Side-chain swaps in a nanobody modelled against a bacterial cupin protein

The target is a cupin domain-containing protein from bacteria.

Target sequence, possibly a single domain of the protein: MKPEIRTEMRGGKGNVELLHILGEDGLNQRGRLFAEITLEPGCSIGYHEHHGESEIFYILQGQGMVSDNGTPVSVKAGDCAICQDGQGHSIENTGNEMLRFMALIIFAGN

Starting nanobody, numbered sequentially and not by an antibody scheme: QVQLVESGGGLVQAEGSLRLSCLVSGDISSYTFMGWYRQAPGKQREFVARIFHDGYPEYADSVRGRFTISKDNSKKTLYLQMGSLQPEDTAVYYCRLQSRRGYWGQGTQVTVSS

Backbone model:
Amino acid sequence: MKPEIRTEMRGGKGNVELLHILGEDGLNQRGRLFAEITLEPGCSIGYHEHHGESEIFYILQGQGMVSDNGTPVSVKAGDCAICQDGQGHSIENTGNEMLRFMALIIFAGN
Amino acid sequence: QVQLVESGGGLVQAEGSLRLSCLVSGDISSYTFMGWYRQAPGKQREFVARIFHDGYPEYADSVRGRFTISKDNSKKTLYLQMGSLQPEDTAVYYCRLQSRRGYWGQGTQVTVSS
């Protein structure tokens, strides 16, 4: 499967590479995204809110900064960041290497 | 209880345009997104486009640049403007609303002739 490339995703900087692993059908209609995301240094996904869903980032490689509902939190390989229903978040590659992480979006109330 | 009714499907020539509408009834004060999906004969239903409550749109790669999703909250209506249509866009198009539950419309047939 070839990665999807999104530019300035959610108002962020640079490119976001998404390797889609599972969509809604694969998640049995209980979520909409399970993807490996790659950000080059300085690239980001801009701040946005989740409503009726939550999003989990699990960091595979590199380091970065997450805005956790407005609070800056450093993340590195092995860390998990969760944006709960009704909250917002962003993620930026603040390091010198690729930032790679899994992203999972699950729906509330199923 | 939410109900969705699609309209605007039909037969159109290749390179033509078509606008789908989806009228939503019931309580839509809270939802995650509304969207369009399609299913061609013998294929699985596939994502086409969605629009989140804040107006942020997402598109499948196959339609990016040709289709535009929009909504009018005052009319409780979701739209899909389809341009540069090709025969491979032929499918039944379904409206969806995702909240605590997923709701689907009955579908509207779009047929693109060469």

All structures and binding outcomes described here are computed predictions, and none comes from an experiment.

The first candidate makes the swap F52L in CDR2, where the phenylalanine lies against target R32. It is a much better predicted binder and becomes the baseline. The leucine touches the same arginine, so the contacts alone do not explain the gain. A smaller, more flexible hydrophobic group may simply fit this spot more comfortably than a rigid ring.

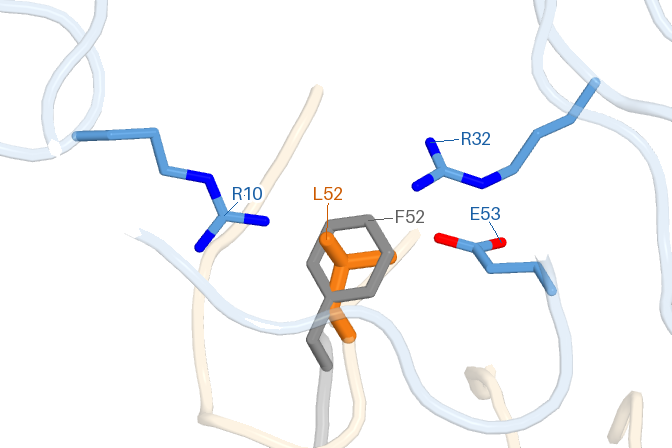
F52L near target R10, R32 and E53, with the old side chain in gray, the new one in orange and target residues in blue. Throughout, dashed lines are the polar contacts of just the one model drawn; the description keeps to bonds found in a majority of the models.

Next comes F33Y in CDR1, at a ring that rests against target R32 and F107. Predicted binding is improved, and the swap is carried forward. The tyrosine keeps those contacts and also reaches target E24 with a hydrogen bond. Elsewhere, binder R45 forms a salt bridge with target D25 and binder T32 meets target F107, while the binder loses a salt bridge from R50 to target E24 and the contact of L52 with target R32. The added hydroxyl plausibly suits the acidic neighbor, although the surrounding adjustments may matter too.

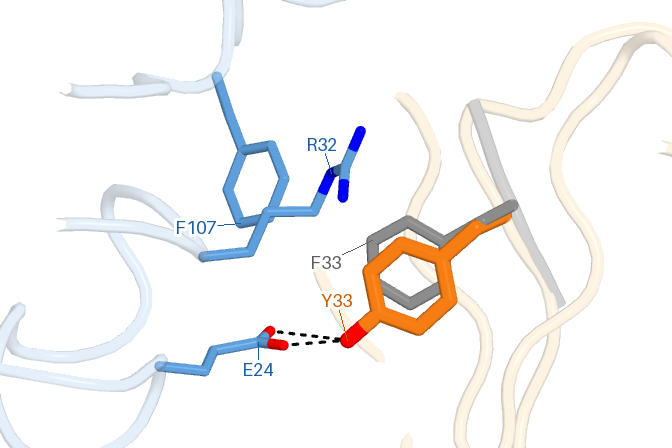
F33Y with target E24, R32 and F107.

Q98R and G102P are made together in CDR3. Binder Q98 touches target F107, whereas G102 has no lasting contact with the target. The pair comes out behind in the prediction and is set aside. R98 stays against F107 and adds a hydrogen bond to the backbone of target Q29, and P102 remains out of contact. Binder Y33 no longer nestles against target E24, and the bridge from binder R45 to target D25 disappears. Proline may restrict a loop that needs glycine's freedom, but this candidate cannot separate the two swaps.

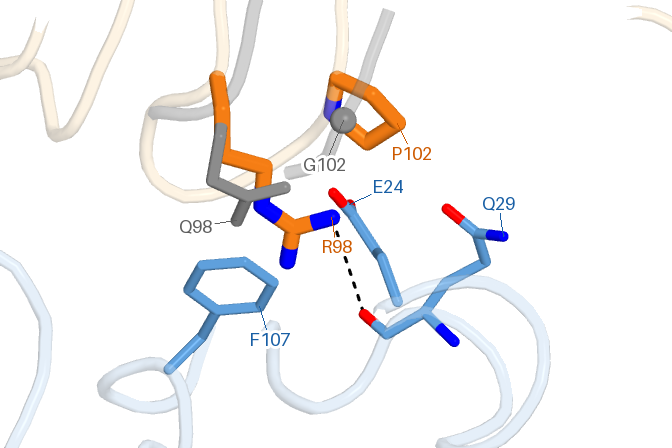
Q98R and G102P, shown with target E24, Q29 and F107.

In CDR2, Y56G removes a side chain that lies against target R10. Predicted binding is greatly reduced, so the tyrosine stays. The model finds no reliable placement for this candidate, and its contacts cannot be read. Glycine both takes away the ring and loosens the backbone, and either could unsettle the loop.

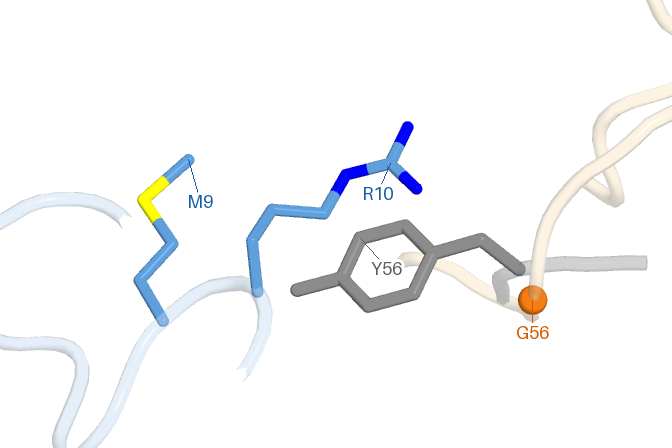
Y56G laid onto the baseline pose, beside target M9 and R10.

Another CDR2 candidate combines Y56F with E58N. In the baseline, binder Y56 leans on target R10, and binder E58 forms salt bridges with target R6 and R32. This is a far poorer predicted binder and is dropped. F56 touches target R6, M9 and R10, but N58 only grazes the arginines that the glutamate held, and binder R45 loses target D25. Removing a negative charge from this basic patch is a likely cost, though the missing tyrosine hydroxyl could also contribute.

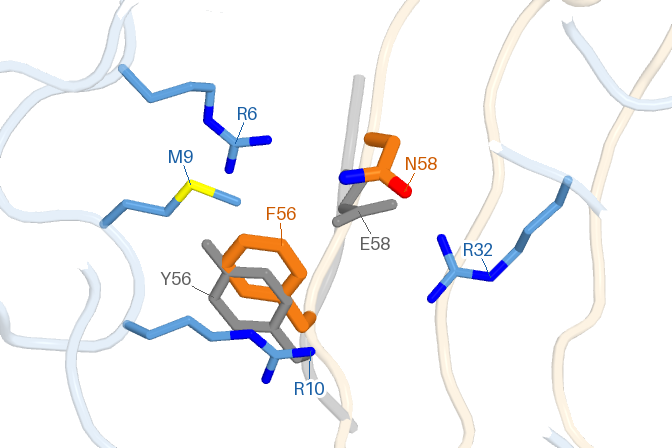
Y56F and E58N among target R6, M9, R10 and R32.

T32A in CDR1 is then paired with Y56G. Binder T32 hydrogen-bonds to the backbone of target H51 and sits against target E53 and F107, while binder Y56 contacts target R10. The candidate falls far behind in the prediction and is discarded. The nanobody shifts on the target. A32 keeps the same neighbors, bonding to H51 through its own backbone, but G56 makes no stable contact, and binder D54 trades its salt bridge with target R10 for backbone hydrogen bonds. Since Y56G alone is already very costly, the effect of the alanine remains unknown.

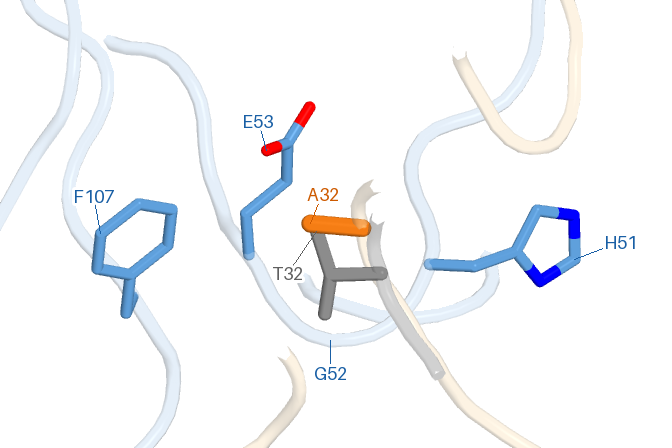
T32A with target H51, G52, E53 and F107.

Y56E puts an acid in place of the ring that meets target R10. Predicted binding is sharply reduced, and the baseline stands. The glutamate still touches R10 and even gains a salt bridge with target R6. Complementary charge evidently does not make up for the tyrosine, perhaps because a narrow carboxylate offers less surface to the arginine and is costly to strip of water.

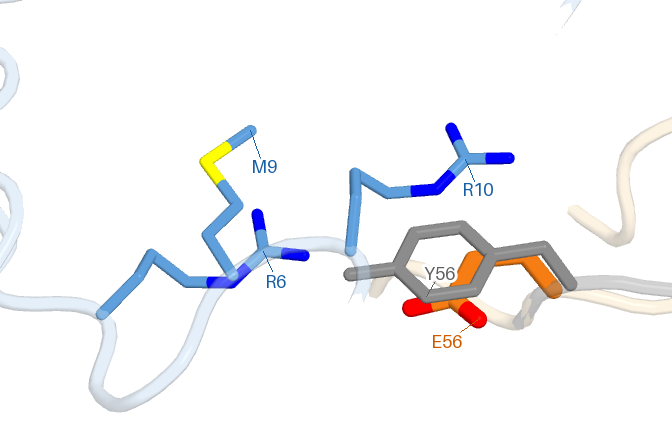
Y56E beside target R6, M9 and R10.

T32I changes only the CDR1 threonine, which bonds to the backbone of target H51 and contacts target E53 and F107. The result is a much poorer predicted binder, and it is not kept. Isoleucine fits against target G52, E53 and F107, but the hydrogen bond is gone. Both residues branch at the beta carbon, so the likely trouble is the loss of the hydroxyl or the extra nonpolar bulk beside a polar stretch of the target.

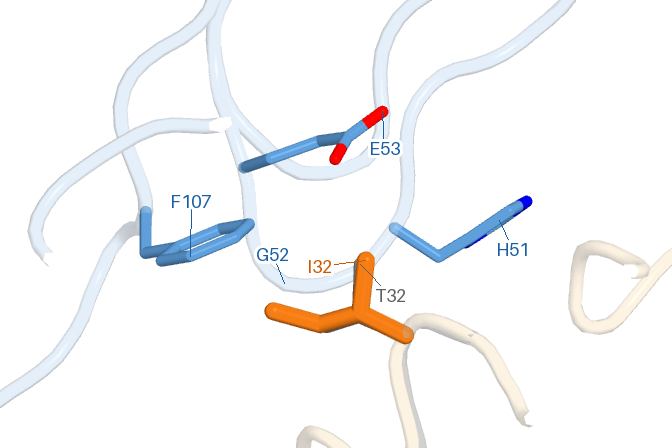
T32I against target H51, G52, E53 and F107.

With Y56R, the tyrosine next to target R10 becomes an arginine itself. This candidate comes out far behind in the prediction and is rejected. No dependable binding arrangement emerges. Repulsion from target R6 and R10 is a reasonable guess, but glycine and glutamate also fare badly here, so losing the tyrosine may be explanation enough.

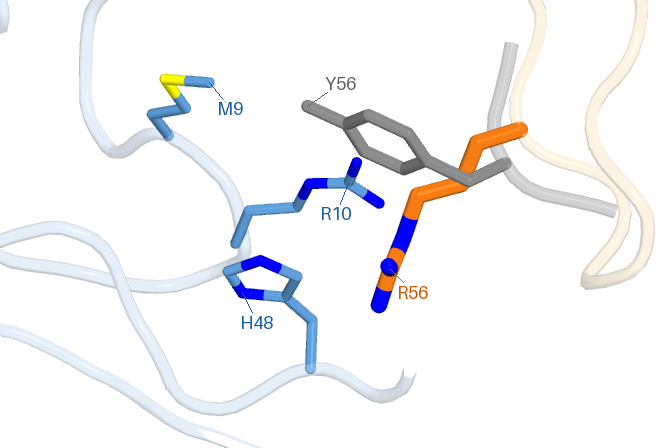
Y56R near target M9, R10 and H48.

The following candidate joins Y31I in CDR1 to Q98R in CDR3. Binder Y31 has no persistent target contact, and binder Q98 lies against target F107. It is a better predicted binder, and both swaps enter the baseline. I31 also stays clear of the target. R98 again keeps F107 and bonds to the backbone of target Q29, while binder E58 settles against target R6. Arginine's long chain can cover an aromatic ring while its tip reaches a carbonyl, which may help, but an indirect effect of I31 on its loop is also possible. The contrast with the earlier Q98R candidate shows how much an accompanying swap can matter.

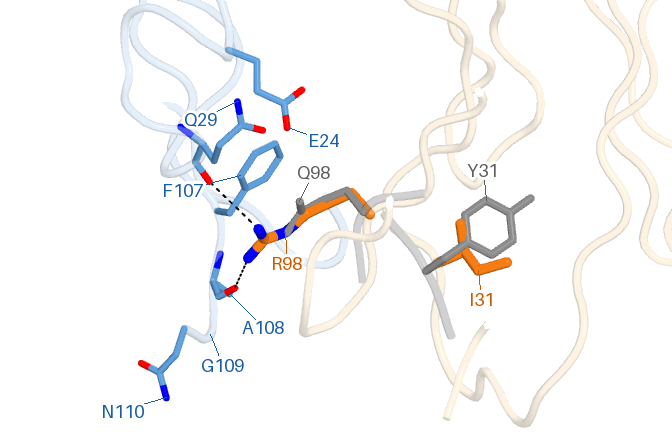
Q98R and Y31I, shown with target E24, Q29 and F107 through N110.

Y33F takes the hydroxyl back off the CDR1 ring, which currently bonds to target E24 and touches target R32 and F107. Predicted binding is essentially unchanged, and the baseline keeps Y33. The phenylalanine holds R32 and F107 but loses E24. Meanwhile, new hydrogen bonds link binder R98 to the backbone of target N110 and binder W104 to target Q29. These may compensate, which would explain why the tyrosine's earlier advantage does not show in this background.

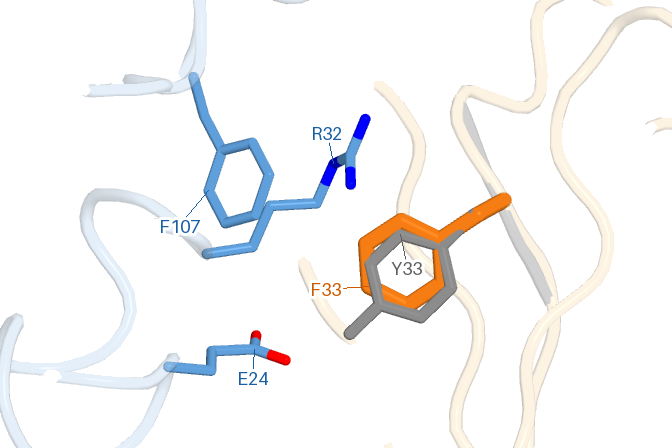
Y33F with target E24, R32 and F107.

Y56W enlarges the aromatic group that rests on target R10. The candidate comes out behind in the prediction and is passed over. Tryptophan keeps the R10 contact, so the contacts give no clear reason. The penalty is milder than with glycine, glutamate or arginine, suggesting that a ring is useful here and that tyrosine has the more suitable shape or polarity.

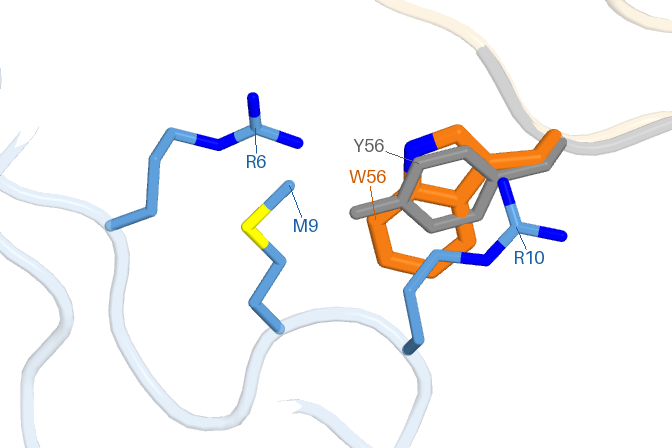
Y56W beside target R6, M9 and R10.

D54Y, also in CDR2, replaces the aspartate that forms a salt bridge with target R10. Predicted binding is greatly reduced, and D54 is retained. The model cannot settle on a trustworthy complex. Tyrosine lacks the charge to pair with the arginine and is much bulkier than aspartate, and either difference could be responsible.

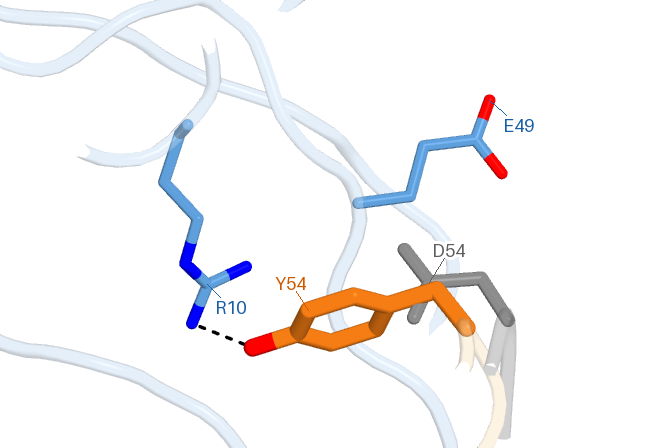
D54Y near target R10 and E49.

Y56G is next combined with the CDR3 swap R96I. Binder Y56 contacts target R10, while binder R96 makes a salt bridge with target E24 and a hydrogen bond with target Q29. This is a far poorer predicted binder, so neither swap is adopted. Its position on the target is uncertain. Isoleucine cannot reproduce the arginine's polar interactions, but Y56G has a similar effect by itself, so the importance of R96 is not established.

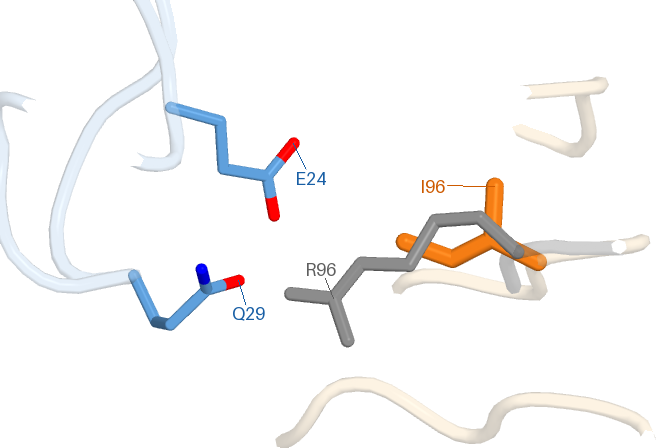
R96I with target E24 and Q29.

Y56H and R98W alter the tyrosine against target R10 and the arginine that touches target F107 and bonds to the backbone of target Q29. Together they land far behind in the prediction, leaving the baseline as it is. H56 still meets R10, and W98 lies against Q29 and F107 without the hydrogen bond. Binder E58 also loses its salt bridge with target R6. The smaller ring at 56, the bulkier and less polar residue at 98, or both may account for the drop.

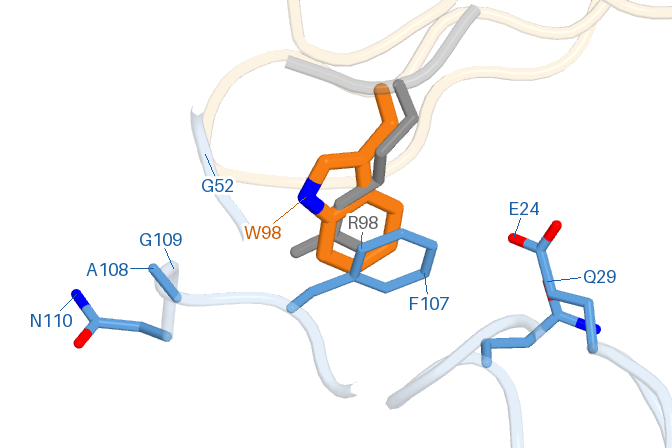
R98W among target E24, Q29, G52 and F107 through N110.

R98S shortens the CDR3 side chain that spans target F107 and the Q29 backbone. Predicted binding is strongly reduced, and the arginine stays. Serine bonds to target E24 but reaches neither former partner. Binder Y56 gains a hydrogen bond to target R6, yet binder E58 loses its bridge to that residue and binder T32 loses its bond to target H51. A long side chain at 98 appears to support contacts well beyond its own.

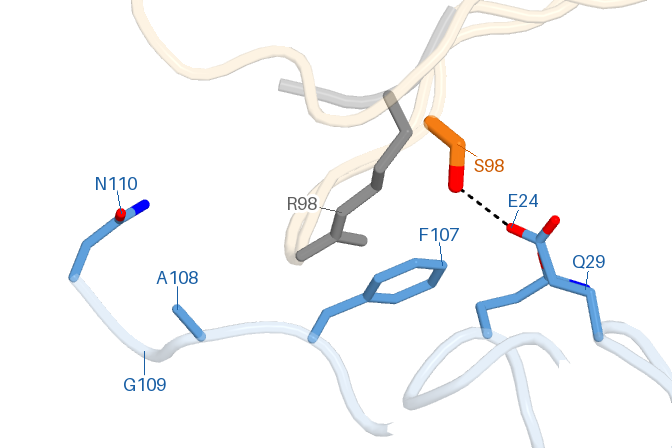
R98S with target E24, Q29 and F107 through N110.

Y59W changes a CDR2 residue that only brushes target E4. The prediction shows little difference in binding, and the baseline is kept. Tryptophan is just as loosely engaged with E4, while binder R50 and E58 lose close contact with target R32 and R6, respectively. The position probably lies too near the edge of the interface for a larger ring to help.

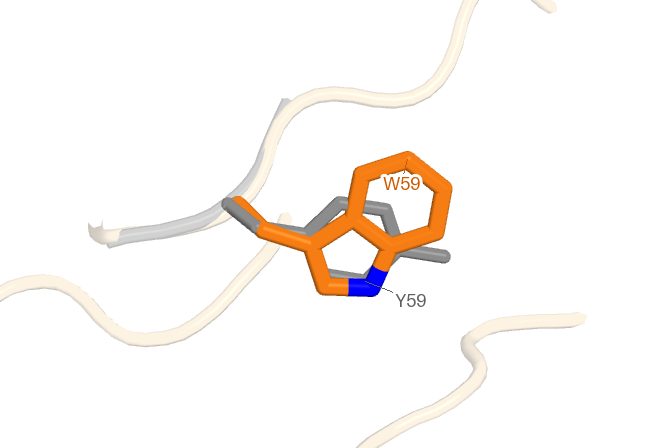
Close-up of Y59W, with no target residue near enough to be drawn.

The best design overall carries Y31I, F33Y, F52L and Q98R. It is a much better predicted binder than the starting nanobody, and its interface is modelled with confidence.

Final sequence: QVQLVESGGGLVQAEGSLRLSCLVSGDISSITYMGWYRQAPGKQREFVARILHDGYPEYADSVRGRFTISKDNSKKTLYLQMGSLQPEDTAVYYCRLRSRRGYWGQGTQVTVSS

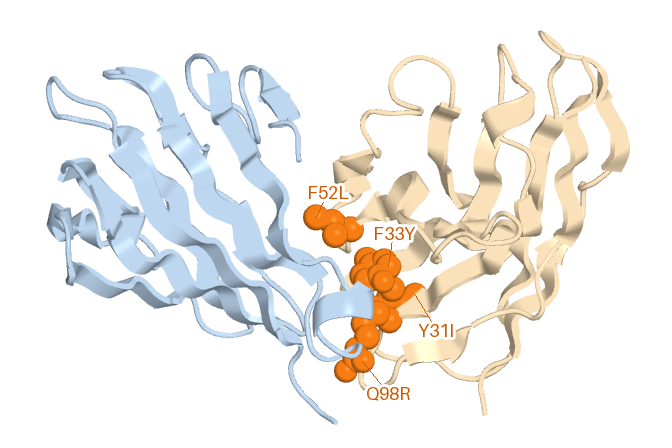
The final complex, with the target in pale blue, the binder in pale orange and the side chains that differ from the start as orange spheres.

The predictions favor a binder that meets the target's basic patch of R6, R10 and R32 with both acids and a ring: aspartate at 54, tyrosine at 56 and probably glutamate at 58. Every candidate that replaces Y56 does worse, even when it adds a salt bridge. Nearby, leucine is preferred to phenylalanine at binder position 52.

Around target F107, the predictions favor a small hydroxyl-bearing threonine at binder position 32 to bond with the target H51 backbone, an aromatic ring at 33, and a long arginine at 98 to reach the target Q29 backbone. Tyrosine and phenylalanine serve about equally at 33 in the final background. Binder Y37, R45 and R96 supply polar partners for target E24 and D25, although none is tested alone, and neither is I31. The swaps to avoid are a bulky ring in place of D54, isoleucine at 32, serine at 98, the loss of tyrosine at 56 and, less certainly, proline at 102.